# Side-chain swaps in a nanobody against a TfoX family protein

The target is a TfoX family protein from the PVC group, possibly a single domain of it.

Target sequence: MAYDEALERRLRSIFSDRKDVEVKKMFVGLCFMISKHMYCGFVGDTLMVRVGPEQYAKCLAEKYAREIDFTGKALKGMVYVTVEGVAKDADLQKWVDRCTKFISSLDPRGSD

Starting nanobody, numbered sequentially along the chain: QVQLVESGGGLVQAGDSLRLSCAASGRPLIEYTVAWFRQAPGKEREFVAAIIWILDLTYYADSVRGRFTISKDNAKNTVNLRMNSLKSEDTAIYYCAAIVFSVRNKVKRPDQYSYWGQGTQVTVSS

All structures and outcomes here come from computation, and no affinity has been measured.

## Step 1: E31S

The binder's E31, in CDR1, rests against target M26 and F27 and hydrogen-bonds to the F27 backbone. Introduced into this binder, E31S is predicted to impair binding severely.

The variant cannot be placed on the target with confidence, so its contacts offer no explanation. The starting design is kept.

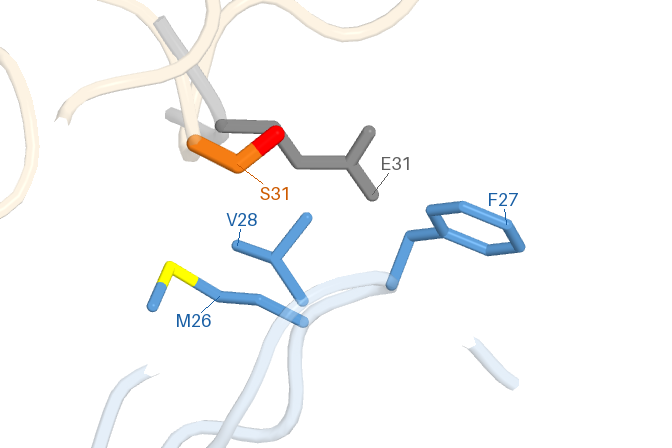
E31S overlaid on the earlier pose beside target M26, F27 and V28, with the old side chain gray, the new one orange and target residues blue. Here and below, any dashes link polar atoms that lie close in one sampled model; only those that persist from model to model count as bonds in the text.

## Step 2: Y59R+V107T

Binder Y59, in CDR2, lies against target F70 and T71. V107, in CDR3, touches F70 and shares a backbone-to-backbone hydrogen bond with it. Against the best design so far, Y59R+V107T loses heavily on predicted affinity.

No reliable pose emerges. Both swaps put more polar groups beside the F70 ring, which may be the trouble, though their effects cannot be separated.

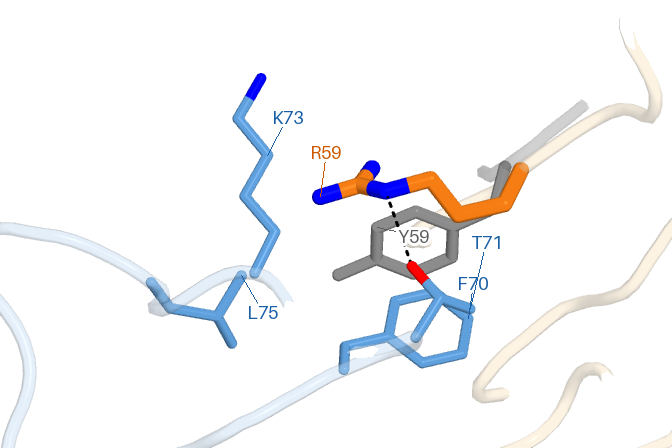
Y59R with target F70, T71, K73 and L75.

## Step 3: I52F+V100N

The binder's I52, in CDR2, contacts target F70, while V100, in CDR3, contacts target V28. The I52F+V100N variant's modelled grip is far looser than before.

F52 still reaches F70, but N100 only grazes target F27, and binder E31 loses its hydrogen bond. The short, polar asparagine may cover V28 poorly, or the larger ring at 52 may shift the fit.

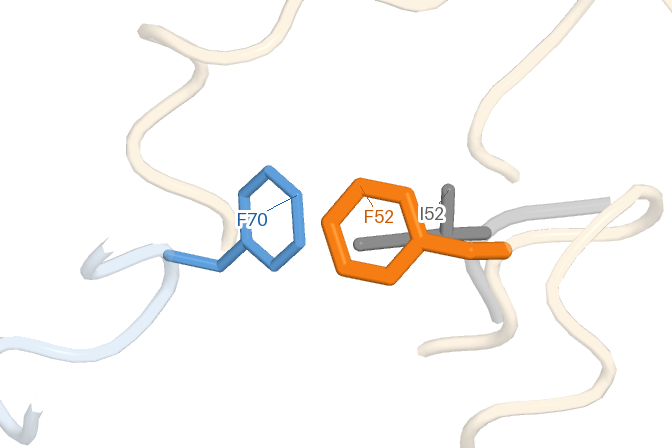
I52F with target F70.

## Step 4: L57W+R104N

Binder L57, in CDR2, sits against target L75, and R104, in CDR3, lies on target Y80. If L57W+R104N is tested, it is expected to come out far behind the best design so far.

The docking is too uncertain to read. Tryptophan may be too bulky beside L75, or asparagine may offer Y80 too little surface.

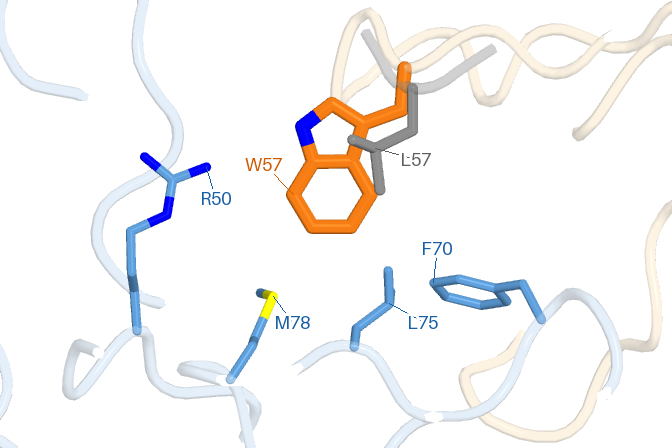
L57W with target R50, F70, L75 and M78.

## Step 5: S102F+R104I

In CDR3, the binder's S102 only brushes target V43 and F70, while R104 contacts Y80. If you make S102F+R104I, predicted binding drops sharply.

There is no trustworthy pose to inspect. A ring at 102 could disturb the loop between F101 and V103, which both contact the target, but the branched isoleucine at 104 could also be responsible.

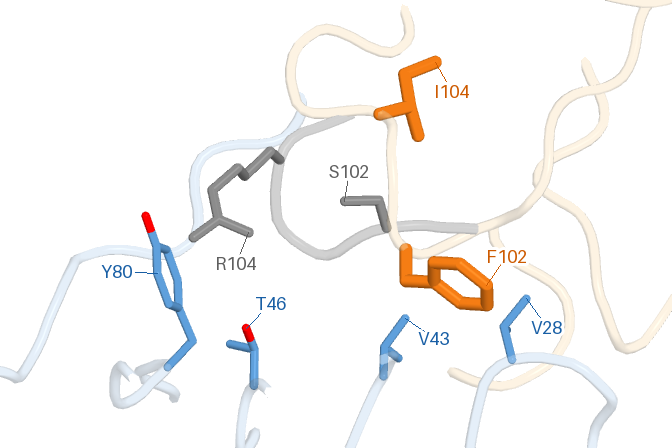
S102F+R104I overlaid on the earlier pose, with target V28, V43, T46 and Y80.

## Step 6: N105M

Binder N105, in CDR3, makes glancing contact with target D69 and F70. In this binder, N105M has essentially no effect on computed binding.

Methionine settles against F70, but binder V103 loses touch with target I68. The gain and loss may cancel, and the swap is not carried forward.

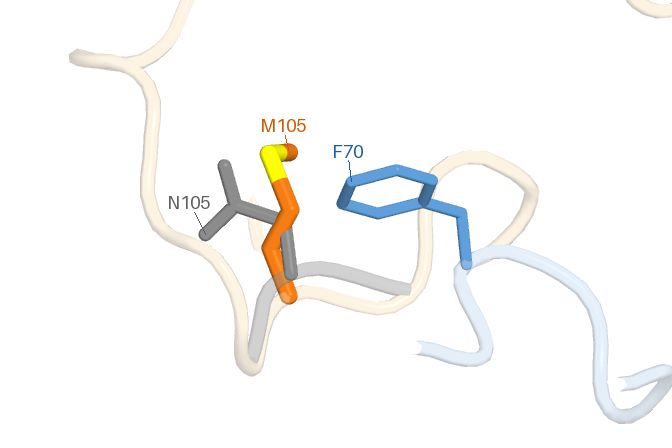
N105M with target F70.

## Step 7: I52Y+Y59I

The binder's I52 and Y59 both lean on target F70, and Y59 also reaches T71. Against the best design so far, I52Y+Y59I loses on predicted affinity by a wide margin.

The model finds no convincing placement. Moving the ring from 59 to 52 preserves the composition but probably spoils the shape that fits F70. As in step 3, the aromatic at 52 arrives with another swap, so its own cost is unknown.

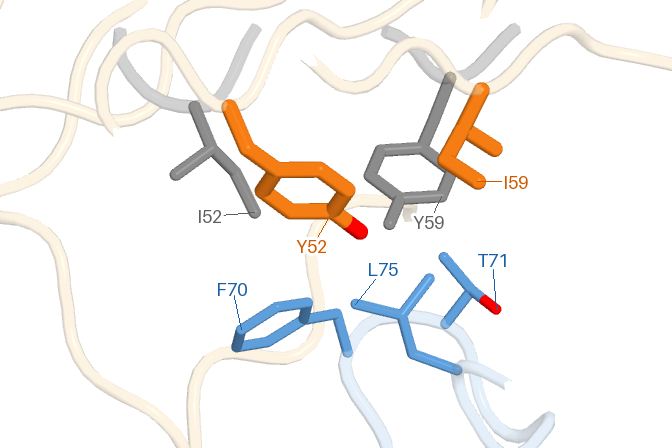
Y59I and I52Y with target F70, T71 and L75.

## Step 8: L57A

Binder L57 makes a leucine-to-leucine contact with target L75. The L57A variant's predicted grip is looser than before.

A57 keeps no stable contact with the target. Its methyl group is presumably too short to cover L75, and because the swap stands alone, it shows that the model values this side chain.

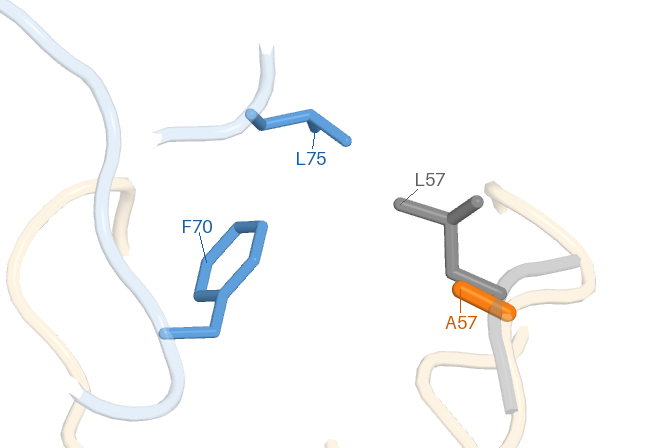
L57A with target F70 and L75.

## Step 9: L57I

This swap changes the branching of binder L57, the side chain resting on target L75. If L57I is tested, it should come out about level with the best design so far, according to the model.

I57 holds the L75 contact. Elsewhere, binder L55 gains target M48 and binder E31 loses its hydrogen bond. A nonpolar side chain of leucine's size appears sufficient, and L57 stays.

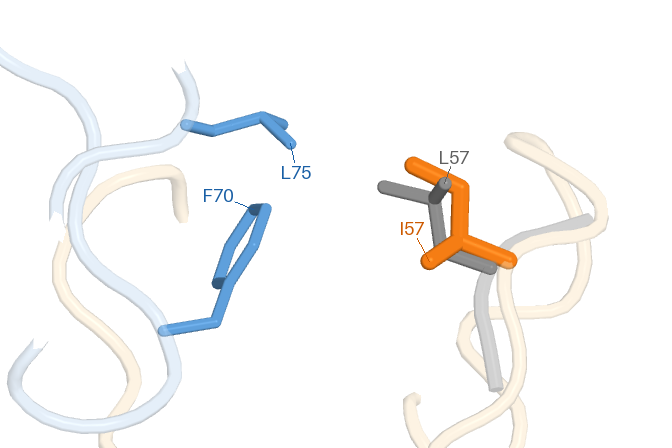
L57I with target F70 and L75.

## Step 10: R104H+K108L

The binder's R104 lies against target Y80, and K108, also in CDR3, against target T71. If you make R104H+K108L, predicted binding goes up.

H104 and L108 keep the same partners. Neither original residue forms a salt bridge with the target, so their charges may contribute little. Histidine offers Y80 a compact ring, and leucine suits the methyl group of T71. Either or both could supply the gain, and the pair is carried forward as the best design so far.

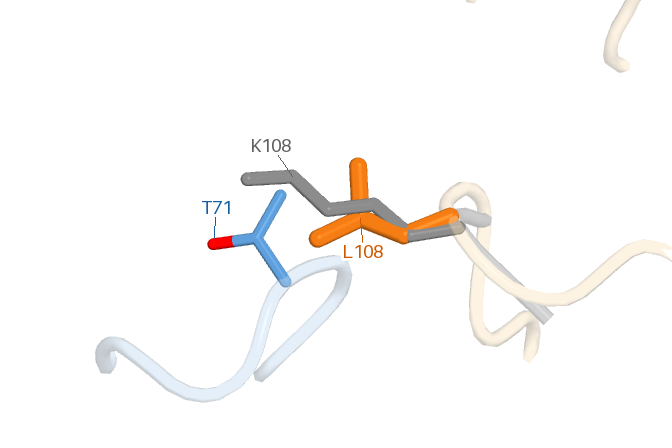
K108L with target T71.

## Step 11: H104F+V107S

Binder H104 contacts target Y80, while V107 meets target F70 through both packing and a backbone hydrogen bond. Introduced together, H104F+V107S is predicted to impair binding greatly.

No dependable pose remains. Serine can in principle make the same backbone bond, but it lacks valine's nonpolar surface, which might be needed to seat the loop on F70. This step alone cannot clear F104.

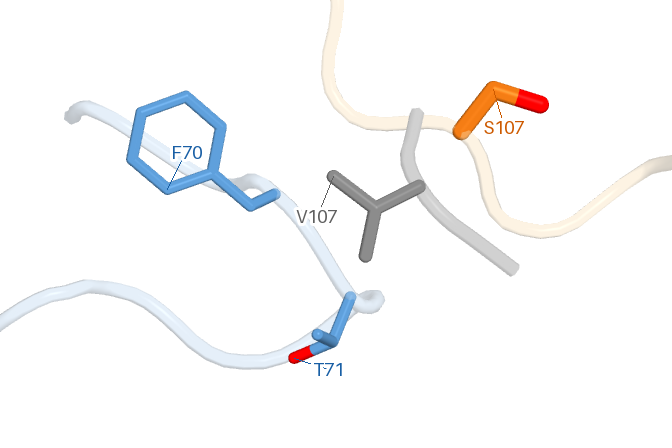
V107S overlaid on the earlier pose, with target F70 and T71.

## Step 12: V100Q

The binder's V100 touches target V28. Against the best design so far, V100Q roughly ties on computed affinity.

Q100 maintains the contact, perhaps through methylene groups that reach further than those of the asparagine in step 3. Polarity as such is tolerated here, but the swap is not adopted.

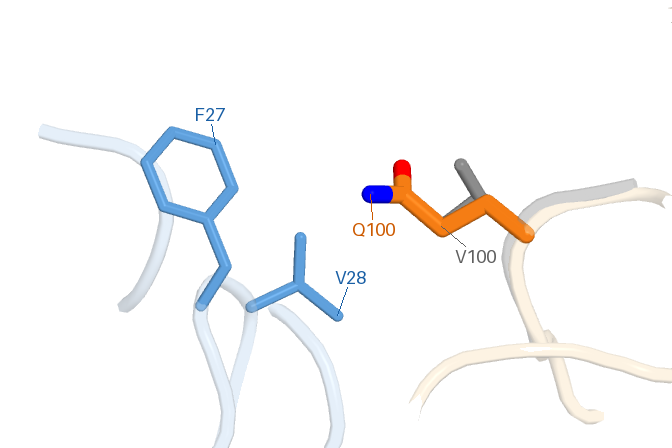
V100Q with target F27 and V28.

## Step 13: L57Y+V107T

In the current design, binder L57 touches target F70 as well as L75, and V107 packs and hydrogen-bonds with F70. The L57Y+V107T variant's grip is modelled as much looser than before.

Y57 retains only L75. T107 merely skims F70 and T71, without the backbone bond, and binder Y59 also comes away from F70. The hold on F70 thus weakens from several sides. Every variant with a polar residue at 107 fares badly, which casts suspicion on that change, although each carries another swap.

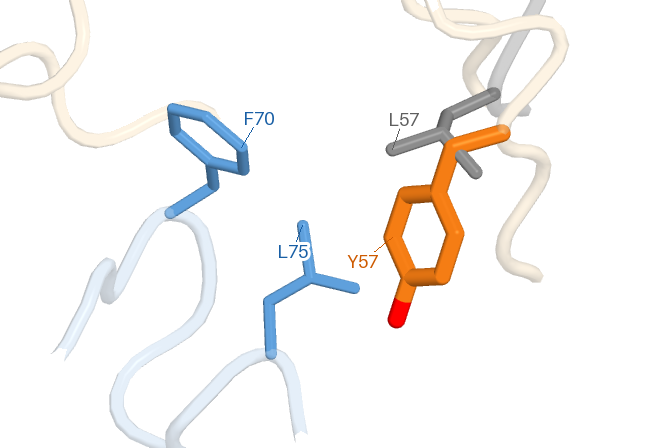
L57Y with target F70 and L75.

## Step 14: S102W

Binder S102 has only marginal contact with target V43 and F70. If S102W is tested, it is predicted to come out behind the best design so far.

Despite its size, W102 engages those residues no better, and binder Y59 loses F70. The ring seems to find no pocket and may instead nudge the binder out of position, which would also fit step 5.

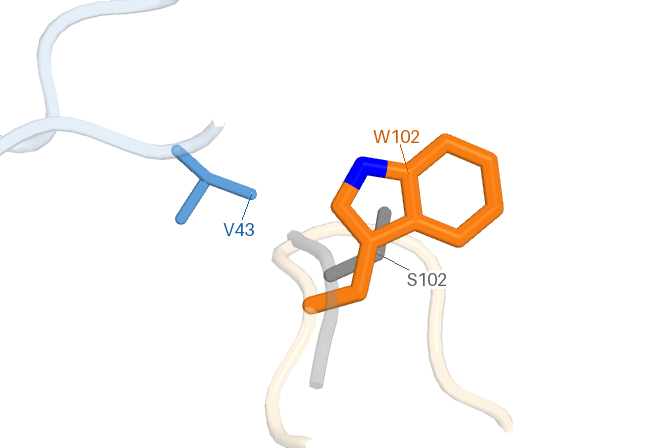
S102W with target V43.

## Step 15: V100W+H104F

The binder's V100 rests on target V28, and H104 on target Y80. If you make V100W+H104F, computed binding stays about where it is.

W100 spans target F27 and V28, and F104 stays on Y80. Both sites appear to have room for a ring, though opposing effects could be hidden. This makes V107S the likelier cause of the loss in step 11. Neither swap is kept.

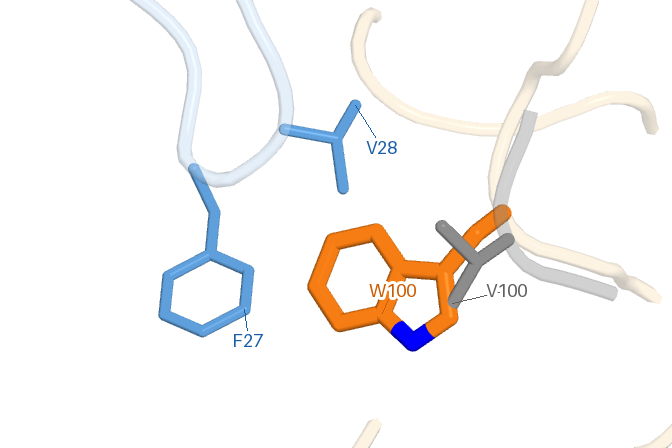
V100W with target F27 and V28.

## Step 16: L108H

Binder L108 sits against target T71. In this binder, L108H is predicted to impair binding.

H108 still touches T71, so the contacts alone do not explain the decline. A flat, polar imidazole may match the threonine's methyl group less well than leucine does.

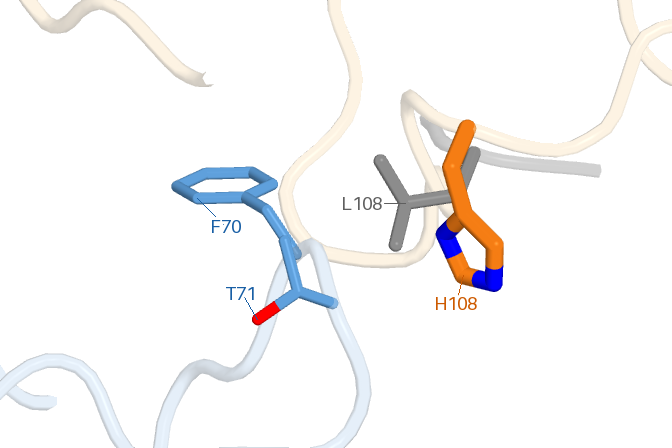
L108H with target F70 and T71.

## Step 17: E31S

Binder E31 contacts target M26 and F27 and hydrogen-bonds to the F27 backbone, now in a design carrying R104H+K108L. Against the best design so far, the E31S variant wins on predicted affinity.

S31 preserves these interactions. In addition, binder Y32 and V100 reach target F27, and binder F101 reaches target M26. The smaller residue may let the loops settle closer. Yet the same swap fares very badly in step 1, so any benefit appears to depend on R104H+K108L, for reasons the contacts do not reveal. E31S is carried forward.

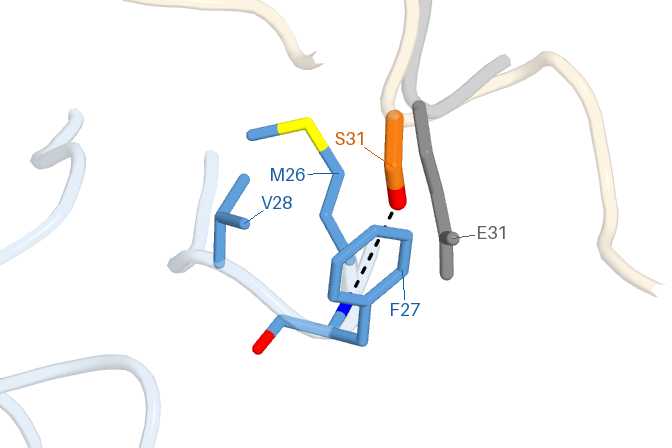
E31S with target M26, F27 and V28.

## Step 18: D111E

The binder's D111, in CDR3, has no persistent contact with the target. The D111E variant's predicted grip is no tighter or looser than before.

E111 does not engage the target either. Keeping the charge and adding a methylene away from the interface probably changes little, and D111 stays.

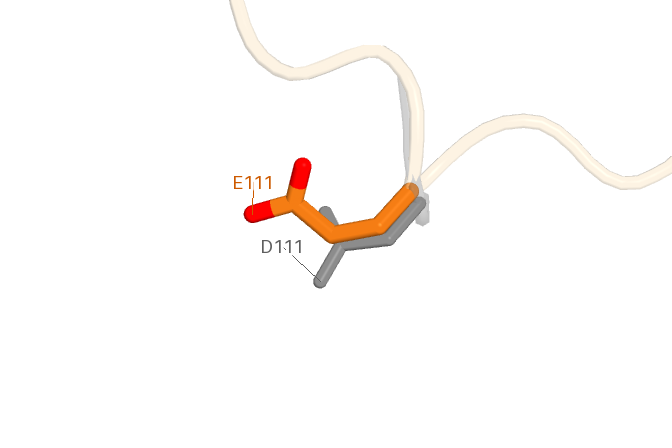
D111E, with no target residue near enough to draw.

## Step 19: K106R+L108F

Binder K106, in CDR3, forms a salt bridge with target D69 and a hydrogen bond to its backbone, while L108 contacts target T71. If K106R+L108F is tested, it is expected to come out behind the best design so far.

R106 keeps both bonds and also packs against D69, and F108 remains on T71, but binder F101 loses target M26. The larger side chains may shift CDR3. A poor fit for rings at 108 would agree with step 16, although this pair does not isolate it.

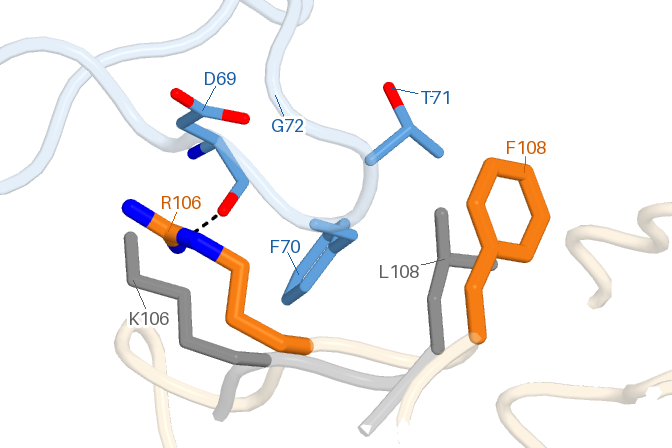
K106R+L108F with target D69, F70, T71 and G72.

## The final design: E31S+R104H+K108L

The best design overall comes from step 17. It is predicted to bind far better than the start, with a confidently modelled interface.

Final sequence: QVQLVESGGGLVQAGDSLRLSCAASGRPLISYTVAWFRQAPGKEREFVAAIIWILDLTYYADSVRGRFTISKDNAKNTVNLRMNSLKSEDTAIYYCAAIVFSVHNKVLRPDQYSYWGQGTQVTVSS

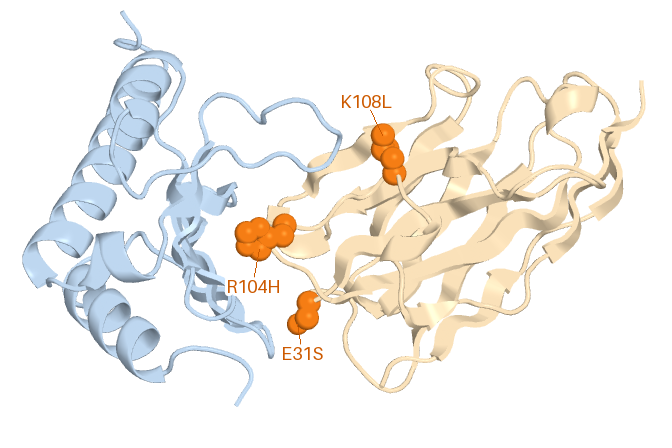
The final complex, with the target pale blue, the binder pale orange and side chains that differ from the start as orange spheres.

## What this target wants from a binder

The predictions favor a largely nonpolar surface built around the target's loop residue F70, which binder I52, L55, Y59, F101 and V107 surround. Valine at 107, with its backbone hydrogen bond, looks especially worth keeping. Next to it, K106 supplies a positive charge for target D69, and leucine at 108 is preferred to histidine against target T71. Position 57 needs a medium aliphatic side chain, leucine or isoleucine, to cover target L75.

On the target's strands, binder F101 and V103 cover M48, with F101 also reaching V43 and M26, while I54 and L55 contact C31 and M38 respectively. These binder residues are never swapped, so their importance is inferred from contacts alone. Histidine at 104 suits target Y80, and phenylalanine also appears acceptable. At target M26 and F27, serine at 31 is favored, but only alongside R104H+K108L. Position 100 accepts valine, glutamine or, with F104, tryptophan against target V28.

The predictions argue against alanine at 57, histidine at 108 and bulk at 102. With less certainty, because the swaps come in pairs, they also disfavor polar residues at 107, aromatics at 52 or 57, and replacing Y59. Extra contact does not by itself raise predicted affinity, and a swap's value needs checking in the design that will carry it.